Tuning an antibody interface, mutant by mutant

The target is an archaeal integrase core domain protein: MRQDNLLCLKKRFKPLTTDSNHGLPIYPNLLKNTKITGLNQVWASDITYIQLQHEHIYLAVILDLFSRKCIGWELGRNMGSHLVMNALDKALESRWSESTRGIIHHSDQGIQYVSHDYVDCLKQHEILISMSRKGNPYDNAFAESFIKTLKVEKVYLNEYETFEDAYKNIWRFIEKVYNKKRLHSALDYRSPEQFEVEIALNTVA

The starting antibody Fv, with each chain numbered sequentially (H: marks heavy, L: light, and target residues have no prefix): VH: QVQLQESGPGLVKPSETLSLTCSISGVSVSKNLWSWIRQSPGKGLEWIGYIFRSEETSYNPSLKSRLTISVDTSKNQFSLKITSVTAADTAVYYCASNIYGSGPPLVYWGQGTPVTVSS VL: EIVLTQSPATLSVSPGGRASLSCRASQSIEDFLSWYQQKPGQAPRLVIYGASDLATDISPRFSGSRSGTDFNLTISRMQSGDFAVYFCQQDYNSVYTFGQGTKLEIK

This is the structural model for those sequences.
């Protein structure tokens, strides 16, 4: 080993990923008394950070709450509106063959989710906007549980040196491990992808 | 449809700089992983380097001291420069890219451009 | 540097037959292994990624597998368009490498 003593590196601070004090319009929580009976009824979104050796990067995710599938995500060095917009674009692309009218998009009250560009995009696709009450974690539990699983199983076990390294590992976890292979008791021990394939086969009949 | 096209001089003199450009259509150069790969006559593929999202570069360690990969966002292009070339740099040069939002596997390739280093 | 060693260098297979190509990594690279097909005068084409995932528009006659650091590409019911040079490639870390290639030729 021929490098400096890395044991002296300072621990990175934990960045704030939700700013609810922005003064922009907020939206009510539409999930109270909502029963989810199919795909594309409720999408839940959240933002977290990922620790690299010398910086933080940010992850935005969107889950379909019926299948538990992560249908959109984006990783970026900046926690601006582009981060959540790119995740939303991926979710829309993932569902390109289906109507988006009447889908409920649920998030916290973070400034990214109330930005003009994000709100306009949701409205253009006729997606309804739902938000958790300020500071209430119960309202977005599924997205938070997904993030915790990703961090525990992939991120905390590896300290990524570069953004590309983090990106490809998070991509593989989301797309090839979680969506494709992660079994859920709530899905009768099927992965999100297996569950969605079986729904598609049953609806063709 | 994403399309890549290499361009540059096909003949370069020893000790000079090889300079190639990859023109991109169908996606912004700021979104993907952009790679250069070369193939010497009758030989295998050699990874040269990448630039990820116009921000982060990685180079083949055996070539690193002579390489620059850069981006021109206004022209939607990325480029390769190799200084102090020798006959060993004679090859077909490819630019290649992943699918936006996917991992690093290279799906889109240019047709390749031959470069000969000869006096 | 992560070295990928392909074997055999050349493999002769009759049309309709089955080919198995090997790629061994010098260290653990998990599933960060891709296979590319290259025909004469053409750019490489991705056929397998993630060790075993089929690339878009690639026939399911192609399959990939992993055992530890050993990776295999299998092609069943060989067709004329399958005779080409095949390269494995790793992207486990930020420095990518290719194997030296296996030429798959008609017997």
């Amino acid at each position: 080993m021929r490098q400096d003593n890395l044991l002296c590196l300072k621990k990175r601070f934990k960045p704030l990923t939700t700013d609810s004090n922005h003064g922009l319009p907020i939206y009510p929580n539409l999930l109270k008394n909502t029963k989810i009976t199919g795909l594309n009824q409720v999408w839940a979104s959240d933002i977290t950070y990922i620790q690299l050796q010398h910086e933080h990067i940010y992850l935005a995710v969107i889950l379909d709450l019926f299948s538990r599938k992560c249908i959109g995500w984006e990783l970026g060095r900046n926690m601006g509106s582009h981060l959540v917009m790119n995740a939303l674009d991926k979710a829309l692309e993932s569902r390109w063959s289906e109507s988006t009218r009447g889908i409920i998009h649920h998030s916290d009250q973070g400034i990214q989710y109330v930005s003009h560009d994000y709100v306009d995009c949701l409205k253009q696709h006729e997606i309804l906007i739902s938000m958790s009450r300020k500071g209430n974690p119960y309202d977005n539990a599924f997205a938070e549980s997904f993030i915790k699983t990703l961090k525990v199983e992939k991120v905390y076990l590896n300290e990524y040196e570069t953004f590309e390294d983090a990106y490809k590992n998070i991509w593989r976890f989301i797309e090839k491990v979680y969506n494709k292979k992660r079994l859920h008791s709530a899905l009768d021990y099927r992965s999100p992808e297996q569950f969605e394939v079986e729904i598609a086969l049953n609806t063709v009949a | 449809q994403v399309q890549l096209q290499e361009s540059g001089p096909g003949l370069v003199k020893p000790s000079e700089t090889l300079s190639l450009t990859c023109s991109i259509s169908g996606v912004s150069v700021s979104k993907n992983l952009w790679s250069w790969i070369r193939q010497s006559p009758g030989k295998g593929l050699e990874w040269i380097g990448y630039i990820f999202r116009s921000e982060e570069t990685s180079y083949n360690p055996s070539l690193k001291s002579r390489l620059t990969i850069s981006v021109d966002t206004s022209k939607n292009q990325f480029s390769l420069k190799i200084t102090s070339v020798t006959a060993a740099d004679t090859a077909v040069y490819y630019c290649a890219s992943n699918i936006y939002g996917s991992g690093p596997p290279l799906v889109y390739w240019g047709q390749g451009t031959p470069v000969t280093v000869s006096s | 540097e992560i070295v990928l060693t392909q074997s055999p260098a050349t493999l002769s297979v009759s049309p309709g037959g089955r080919a198995s190509l090997s790629c061994r990594a010098s260290q653990s690279i998990e599933d960060f292994l891709s296979w590319y097909q290259q025909k004469p005068g053409q750019a490489p084409r991705l056929v397998i990624y993630g060790a075993s995932d089929l690339a878009t528009d690639i026939s399911p006659r192609f399959s990939g597998s992993r055992s530890g650091t050993d990776f295999n590409l299998t092609i069943s019911r060989m067709q004329s368009g399958d005779f080409a040079v095949y390269f494995c490639q790793q992207d486990y870390n930020s420095v990518y490498t290719f194997g030296q290639g296996t030429k798959l030729e008609i017997k």

Every structure and every effect on binding here is a computed prediction, not a measurement.

Does affinity go up or down with R to H at position H:53, E to S at H:56 and D to S at L:53? In CDR-H2, H:R53 pairs with E74 and bonds to the L75 backbone, while H:E56 pairs with R77 and bonds to the F163 and E164 backbone. L:D53 pairs with K176 and K180. Sharply down, by prediction, so the starting design remains our reference. The mutant cannot be placed reliably, plausibly because so many charge pairs go at once.

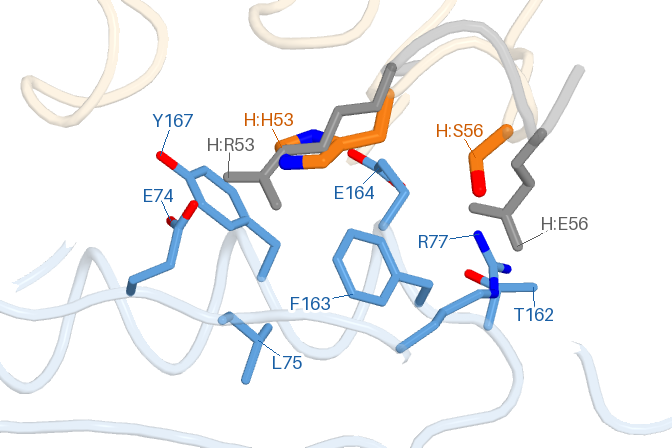
R to H at H:53 and E to S at H:56 near E74, L75 and R77, with old side chains gray, new ones orange and target residues blue. The close-ups each come from a single predicted structure, whose polar contacts are dashed; the text follows the consensus of the predictions, so the two can differ.

Is the binder improved by R to K at H:53 with E to D at H:55, whose current residues pair with E74 and R77 respectively? It appears not; predicted binding worsens greatly, and no dependable pose emerges. Both charges are conserved, so reach or hydrogen-bond geometry probably matters too.

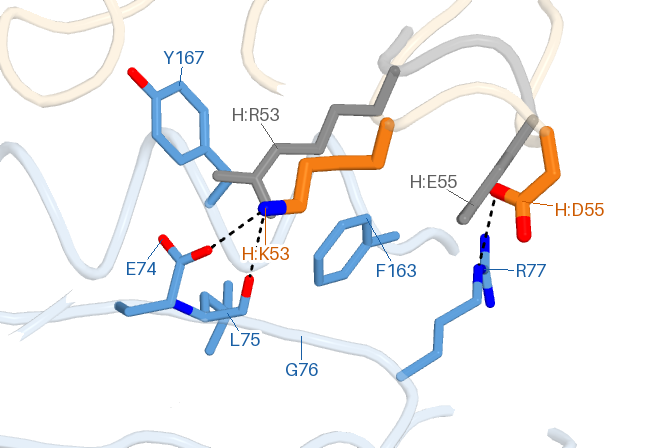
R to K at H:53 and E to D at H:55, with E74, L75 and R77.

Would you expect K to R at H:31, S to A at H:54 and Y to H at L:92 to improve, impair or maintain binding? Only L:Y92 has a steady contact, through its backbone to K168. They likely improve it, and this mutant becomes the reference. H:R31 grazes N86, L:H92 brushes D165 and K168, and H:A54 makes no lasting contact. Such faint contacts leave the gain unexplained.

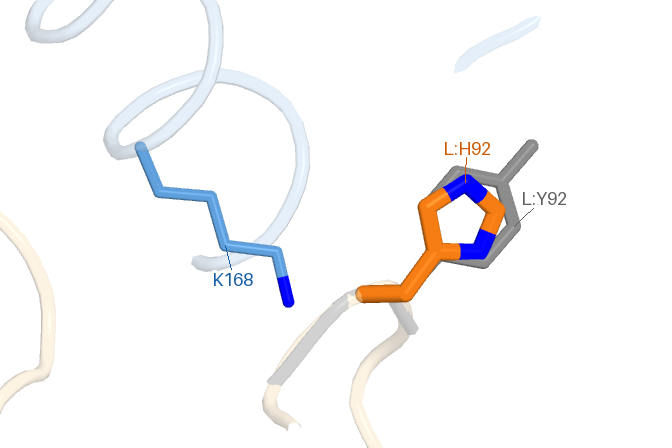
Y to H at L:92, beside K168.

Which way do N to R at H:98 and P to E at H:104, both in CDR-H3, push affinity? H:N98 has no steady partner, and H:P104 rests against K168. Up, the prediction says, so both are carried forward. H:R98 forms a salt bridge with E164 and H:E104 lies against W171. H:G101 and H:S102 also engage the target helix, though the H:Y100–E74 hydrogen bond and L:D53–K176 salt bridge lapse. The new charge pair may help, as may a loop freed of a proline.

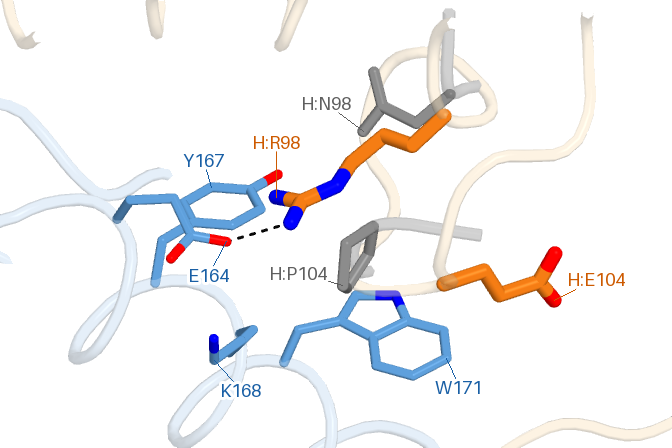
N to R at H:98 and P to E at H:104, with E164, K168 and W171.

Do L to P at H:106 and N to S at L:93 make a better binder? H:L106 has no stable contact, and L:N93 skims D165 and K168. Apparently not; modelled binding worsens and the reference stands. H:P106 stays clear of the target and L:S93 just reaches K168. H:R31 finds E74, but H:R98, H:G101 and H:S102 lose their holds. CDR-H3 seems to rearrange, though we cannot assign blame.

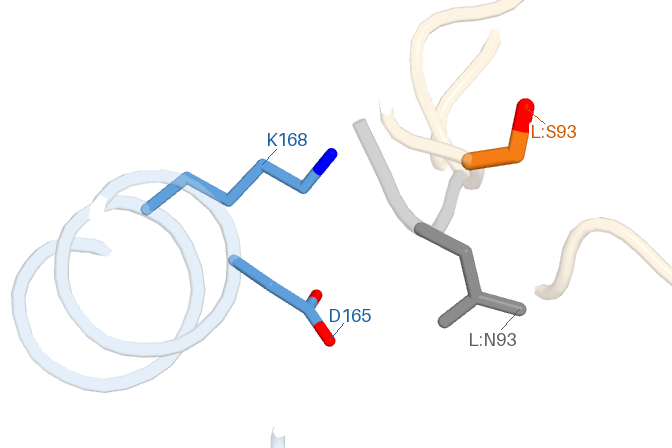
N to S at L:93, near D165 and K168.

What is your estimate for Y to R at H:50, R to W at H:98 and D to Y at L:31? H:Y50 hydrogen-bonds to E164, H:R98 pairs with it, and L:D31 grazes R172. They likely impair binding severely. H:R50 takes over the E164 salt bridge, H:W98 meets Y167 and K168, and L:Y31 meets R172, but H:S102 and H:E104 leave W171, and L:F32 leaves R172. Perhaps the bulkier residues displace their neighbours.

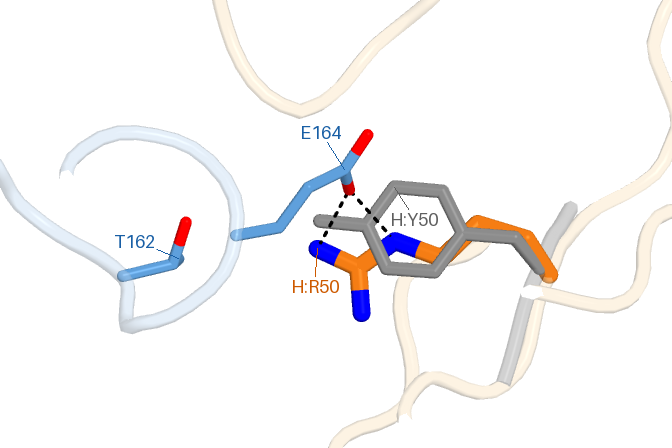
Y to R at H:50, with T162 and E164.

Is it up or down for F to I at H:52, E to H at H:56 and Y to W at H:100? H:F52 nestles against F163, E164 and Y167, H:E56 holds R77 and the target backbone, and H:Y100 has no steady partner. Far down, as computed, with no trustworthy pose. Losing both the aromatic ring and the acid plausibly undoes the CDR-H2 grip.

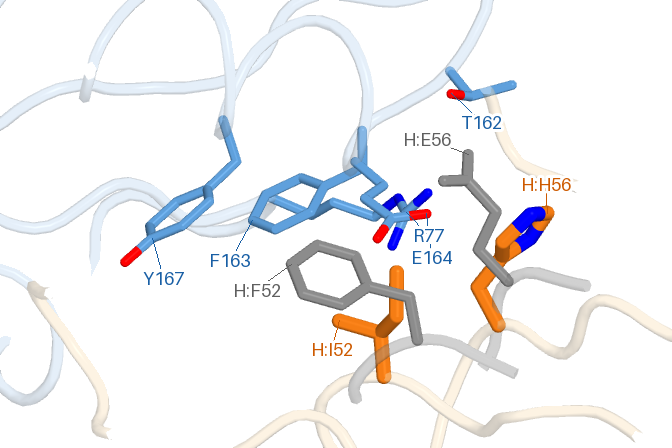
F to I at H:52 and E to H at H:56, with R77, F163, E164 and Y167.

Is the binder improved by R to Y at H:53, G to Y at H:103 and S to H at L:94? H:R53 holds E74, L75 and F163, H:G103 skims Y167, K168 and W171, and L:S94 hydrogen-bonds to T162. It appears not; predicted binding is much worse. H:Y53 keeps only F163, H:Y103 lies on W171, and L:H94 reaches E161, T162 and D165, while H:Y50 loses its bond to E164. Histidine, lysine and tyrosine at H:53 all accompany large drops, suggesting that arginine's long, flat, charged end suits this site.

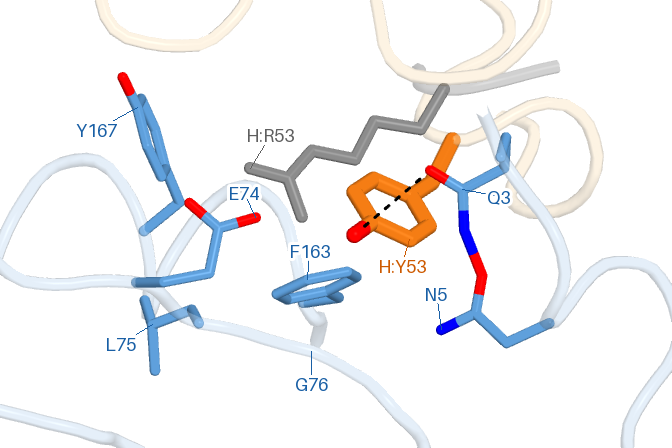
R to Y at H:53, with E74, L75 and F163.

Will P to L at H:105, L to P at H:106 and D to N at L:91 improve, impair or maintain binding? Neither heavy-chain residue has a lasting contact, and L:D91 bonds to K168 through its backbone. They likely improve it, giving a new reference. H:L105 settles against W171, L:N91 keeps the backbone bond, and H:P106 remains out of contact. H:R31 gains E74 and H:Y100 gains Y167, while H:R98 releases E164. Those shifts also occurred in the earlier, poorer H:P106 mutant, so leucine on the tryptophan ring is a tempting explanation, though not an isolated one.

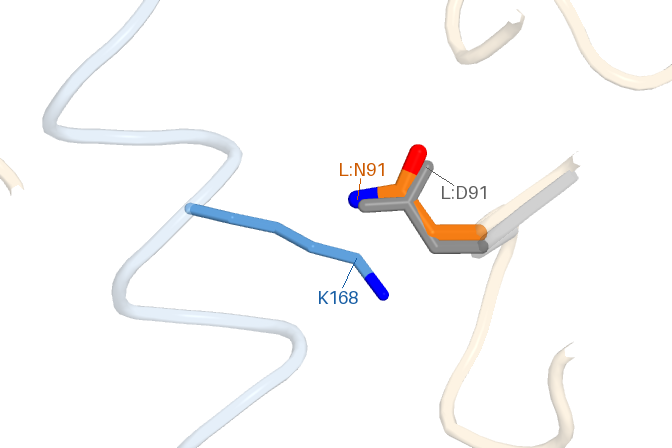
D to N at L:91, beside K168.

Where do G to D at H:103, N to D at L:93 and S to D at L:94 send affinity? The H:G103 backbone now bonds to E175 and K176, the L:N93 backbone to K168, and L:S94 bonds to T162 and E164. Down, by prediction. H:D103 pairs with K176 and K180 but approaches the acidic E193. L:D93 keeps its bond, L:D94 loses its bonds, and L:Y96 eases off E164. Like-charge repulsion may outweigh the new salt bridges.

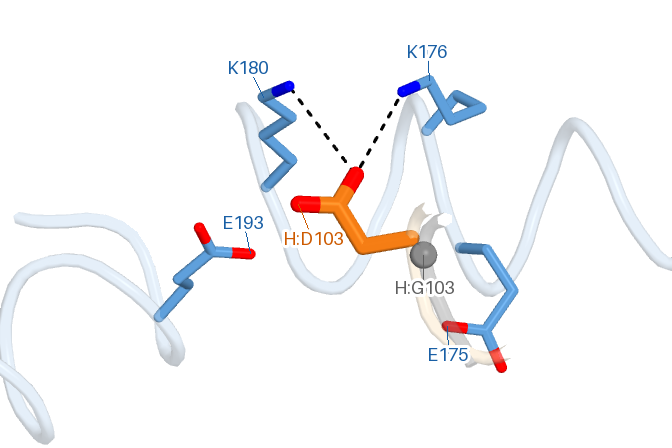
G to D at H:103, with E175, K176, K180 and E193.

Do we gain from E to I at H:56, D to Q at L:53 and H to K at L:92? H:E56 holds R77 and the F163 and E164 backbone, L:D53 pairs with K176, and L:H92 brushes K168. It seems not; computed binding worsens. H:I56 retains only F163, L:Q53 touches K176 without a charge pair, L:K92 is marginal, and L:S94 lets go. Serine, histidine and isoleucine at H:56 all occur in poorer mutants, pointing to a need for glutamate's carboxylate.

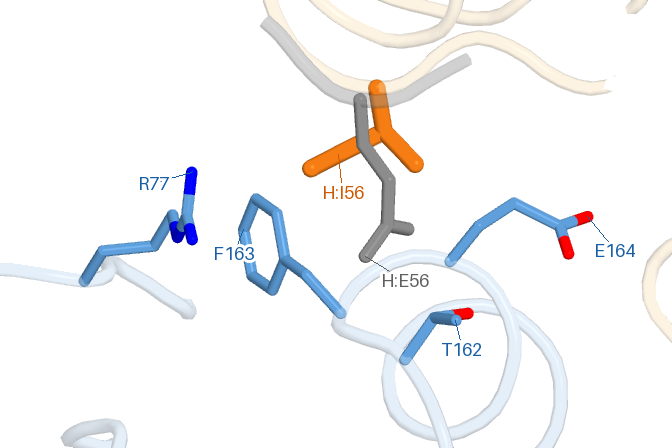
E to I at H:56, with R77, T162, F163 and E164.

How do you rate S to Y at H:102, E to F at H:104 and D to R at L:31? The heavy-chain residues lightly touch E175 and W171 respectively, and L:D31 now pairs with R172. They likely impair binding badly, and the pose becomes uncertain. An arginine facing R172 could be repelled, and the rings could crowd CDR-H3.

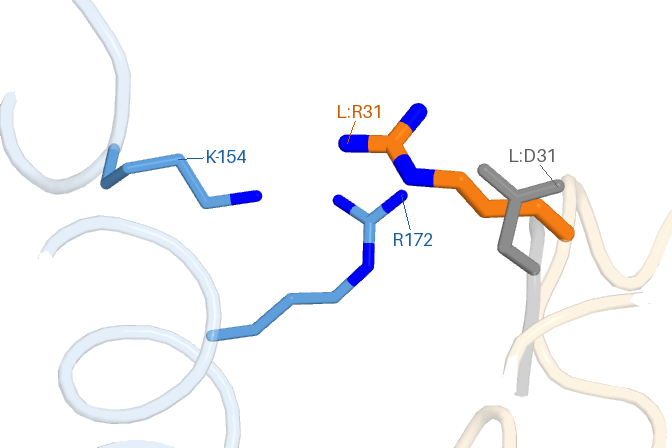
D to R at L:31 near K154 and R172, with the mutant laid onto the reference's pose.

Do E to D at H:55 and N to S at L:93 raise or lower affinity? H:E55 pairs with R77, and the L:N93 backbone bonds to K168. Neither, the prediction suggests, so we keep the reference. H:D55 preserves the salt bridge, L:S93 only grazes K168, and L:S94 loses T162 and E164. A shorter acid seems acceptable, which casts suspicion on lysine at H:53 in the second mutant.

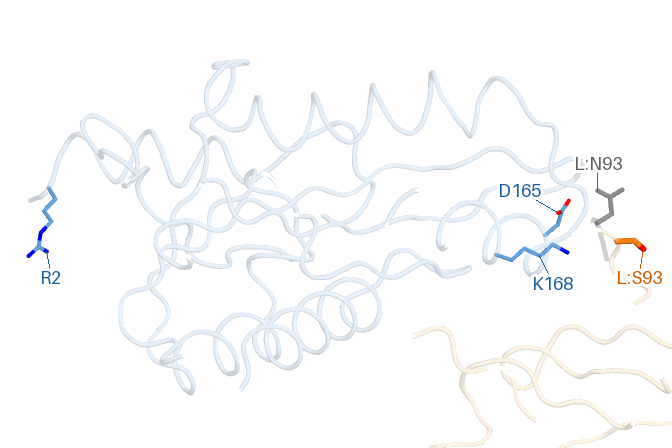
N to S at L:93, with R2, D165 and K168.

Is the binder improved by E to P at H:104, again with N to S at L:93? H:E104 skims W171, and L:N93 has its backbone bond to K168. It appears not; predicted binding worsens. L:S93 keeps that bond, H:P104 brushes K176, and H:G103 loses its bond to E175. Since the previous mutant tolerates L:S93, the restored proline is the likelier cause, perhaps by constraining the loop.

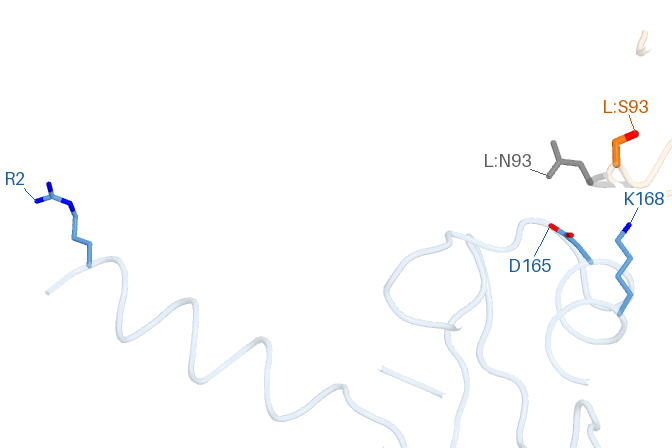
N to S at L:93, shown against D165 and K168.

Should R to Q at H:31, D to S at L:31 and N to F at L:93 improve, impair or maintain binding? H:R31 pairs with E74 but sits near the positive K90, L:D31 pairs with R172, and L:N93 bonds to K168. They likely maintain it, and the reference stays. H:Q31 disengages, L:S31 just reaches R172, and L:F93 keeps the backbone bond. The lost salt bridges may contribute little, or relief from K90 may offset them.

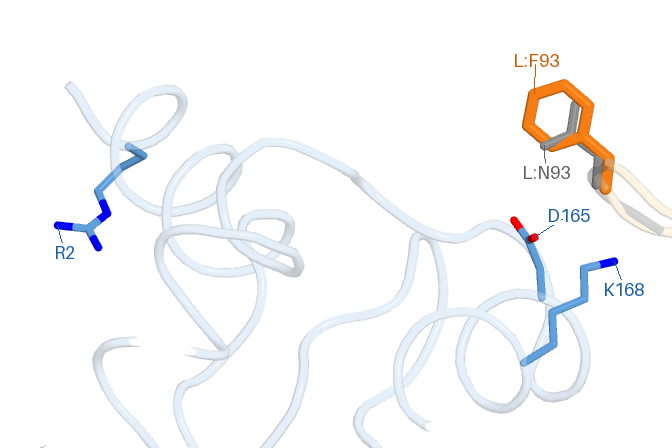
N to F at L:93, with R2, D165 and K168.

Which direction do you pick for L to I at H:33, E to L at H:55 and D to W at L:53? H:L33 leans on E164, H:E55 pairs with R77, and L:D53 with K176. Down, as modelled. H:I33 still meets E164, H:L55 scarcely reaches R77, and L:W53 spreads over K176, K180 and K181. Hydrophobic contact seems a poor trade for acids facing these basic residues.

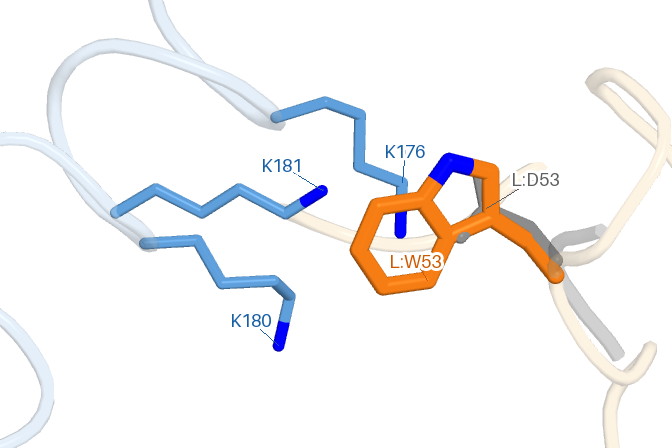
D to W at L:53, with K176, K180 and K181.

The best design is therefore the ninth mutant, predicted to bind far better than the start. It carries H:R31, H:A54, H:R98, H:E104, H:L105, H:P106, L:N91 and L:H92: VH: QVQLQESGPGLVKPSETLSLTCSISGVSVSRNLWSWIRQSPGKGLEWIGYIFRAEETSYNPSLKSRLTISVDTSKNQFSLKITSVTAADTAVYYCASRIYGSGELPVYWGQGTPVTVSS VL: EIVLTQSPATLSVSPGGRASLSCRASQSIEDFLSWYQQKPGQAPRLVIYGASDLATDISPRFSGSRSGTDFNLTISRMQSGDFAVYFCQQNHNSVYTFGQGTKLEIK

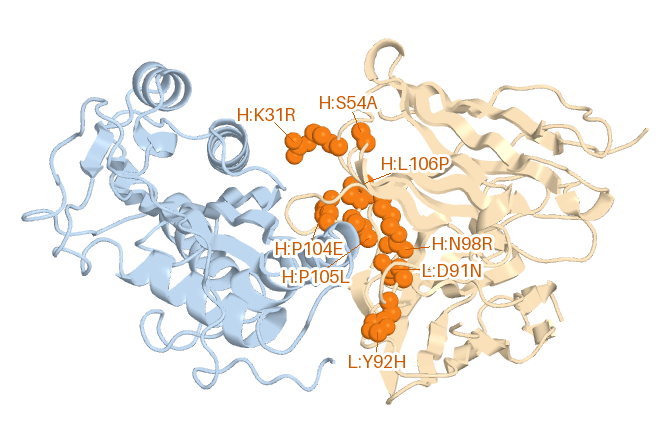
The final complex, with the target pale blue, the binder pale orange and the changed side chains as orange spheres.

So what does this target want? Inferring from mutations that always come in groups, the predictions favor a conserved CDR-H2: arginine at H:53 for E74 and L75, glutamate at H:56 and either acid at H:55 for R77, and an aromatic H:52 against F163 and Y167. They favor keeping the hydroxyls of H:Y50 and L:Y96 around E164, and an acid at L:53 for K176.

Along the target helix, they favor H:Y100 and H:L105 against W171, L:F32 against K168 and R172, and glycines at H:101 and H:103 offering backbone bonds. L:91 and L:93 reach K168 through their backbones, and L:93 accepts varied side chains, as H:31 may. They disfavor proline at H:104, added aromatic bulk in CDR-H3, acids near E164 or E193, and a positive charge facing R172.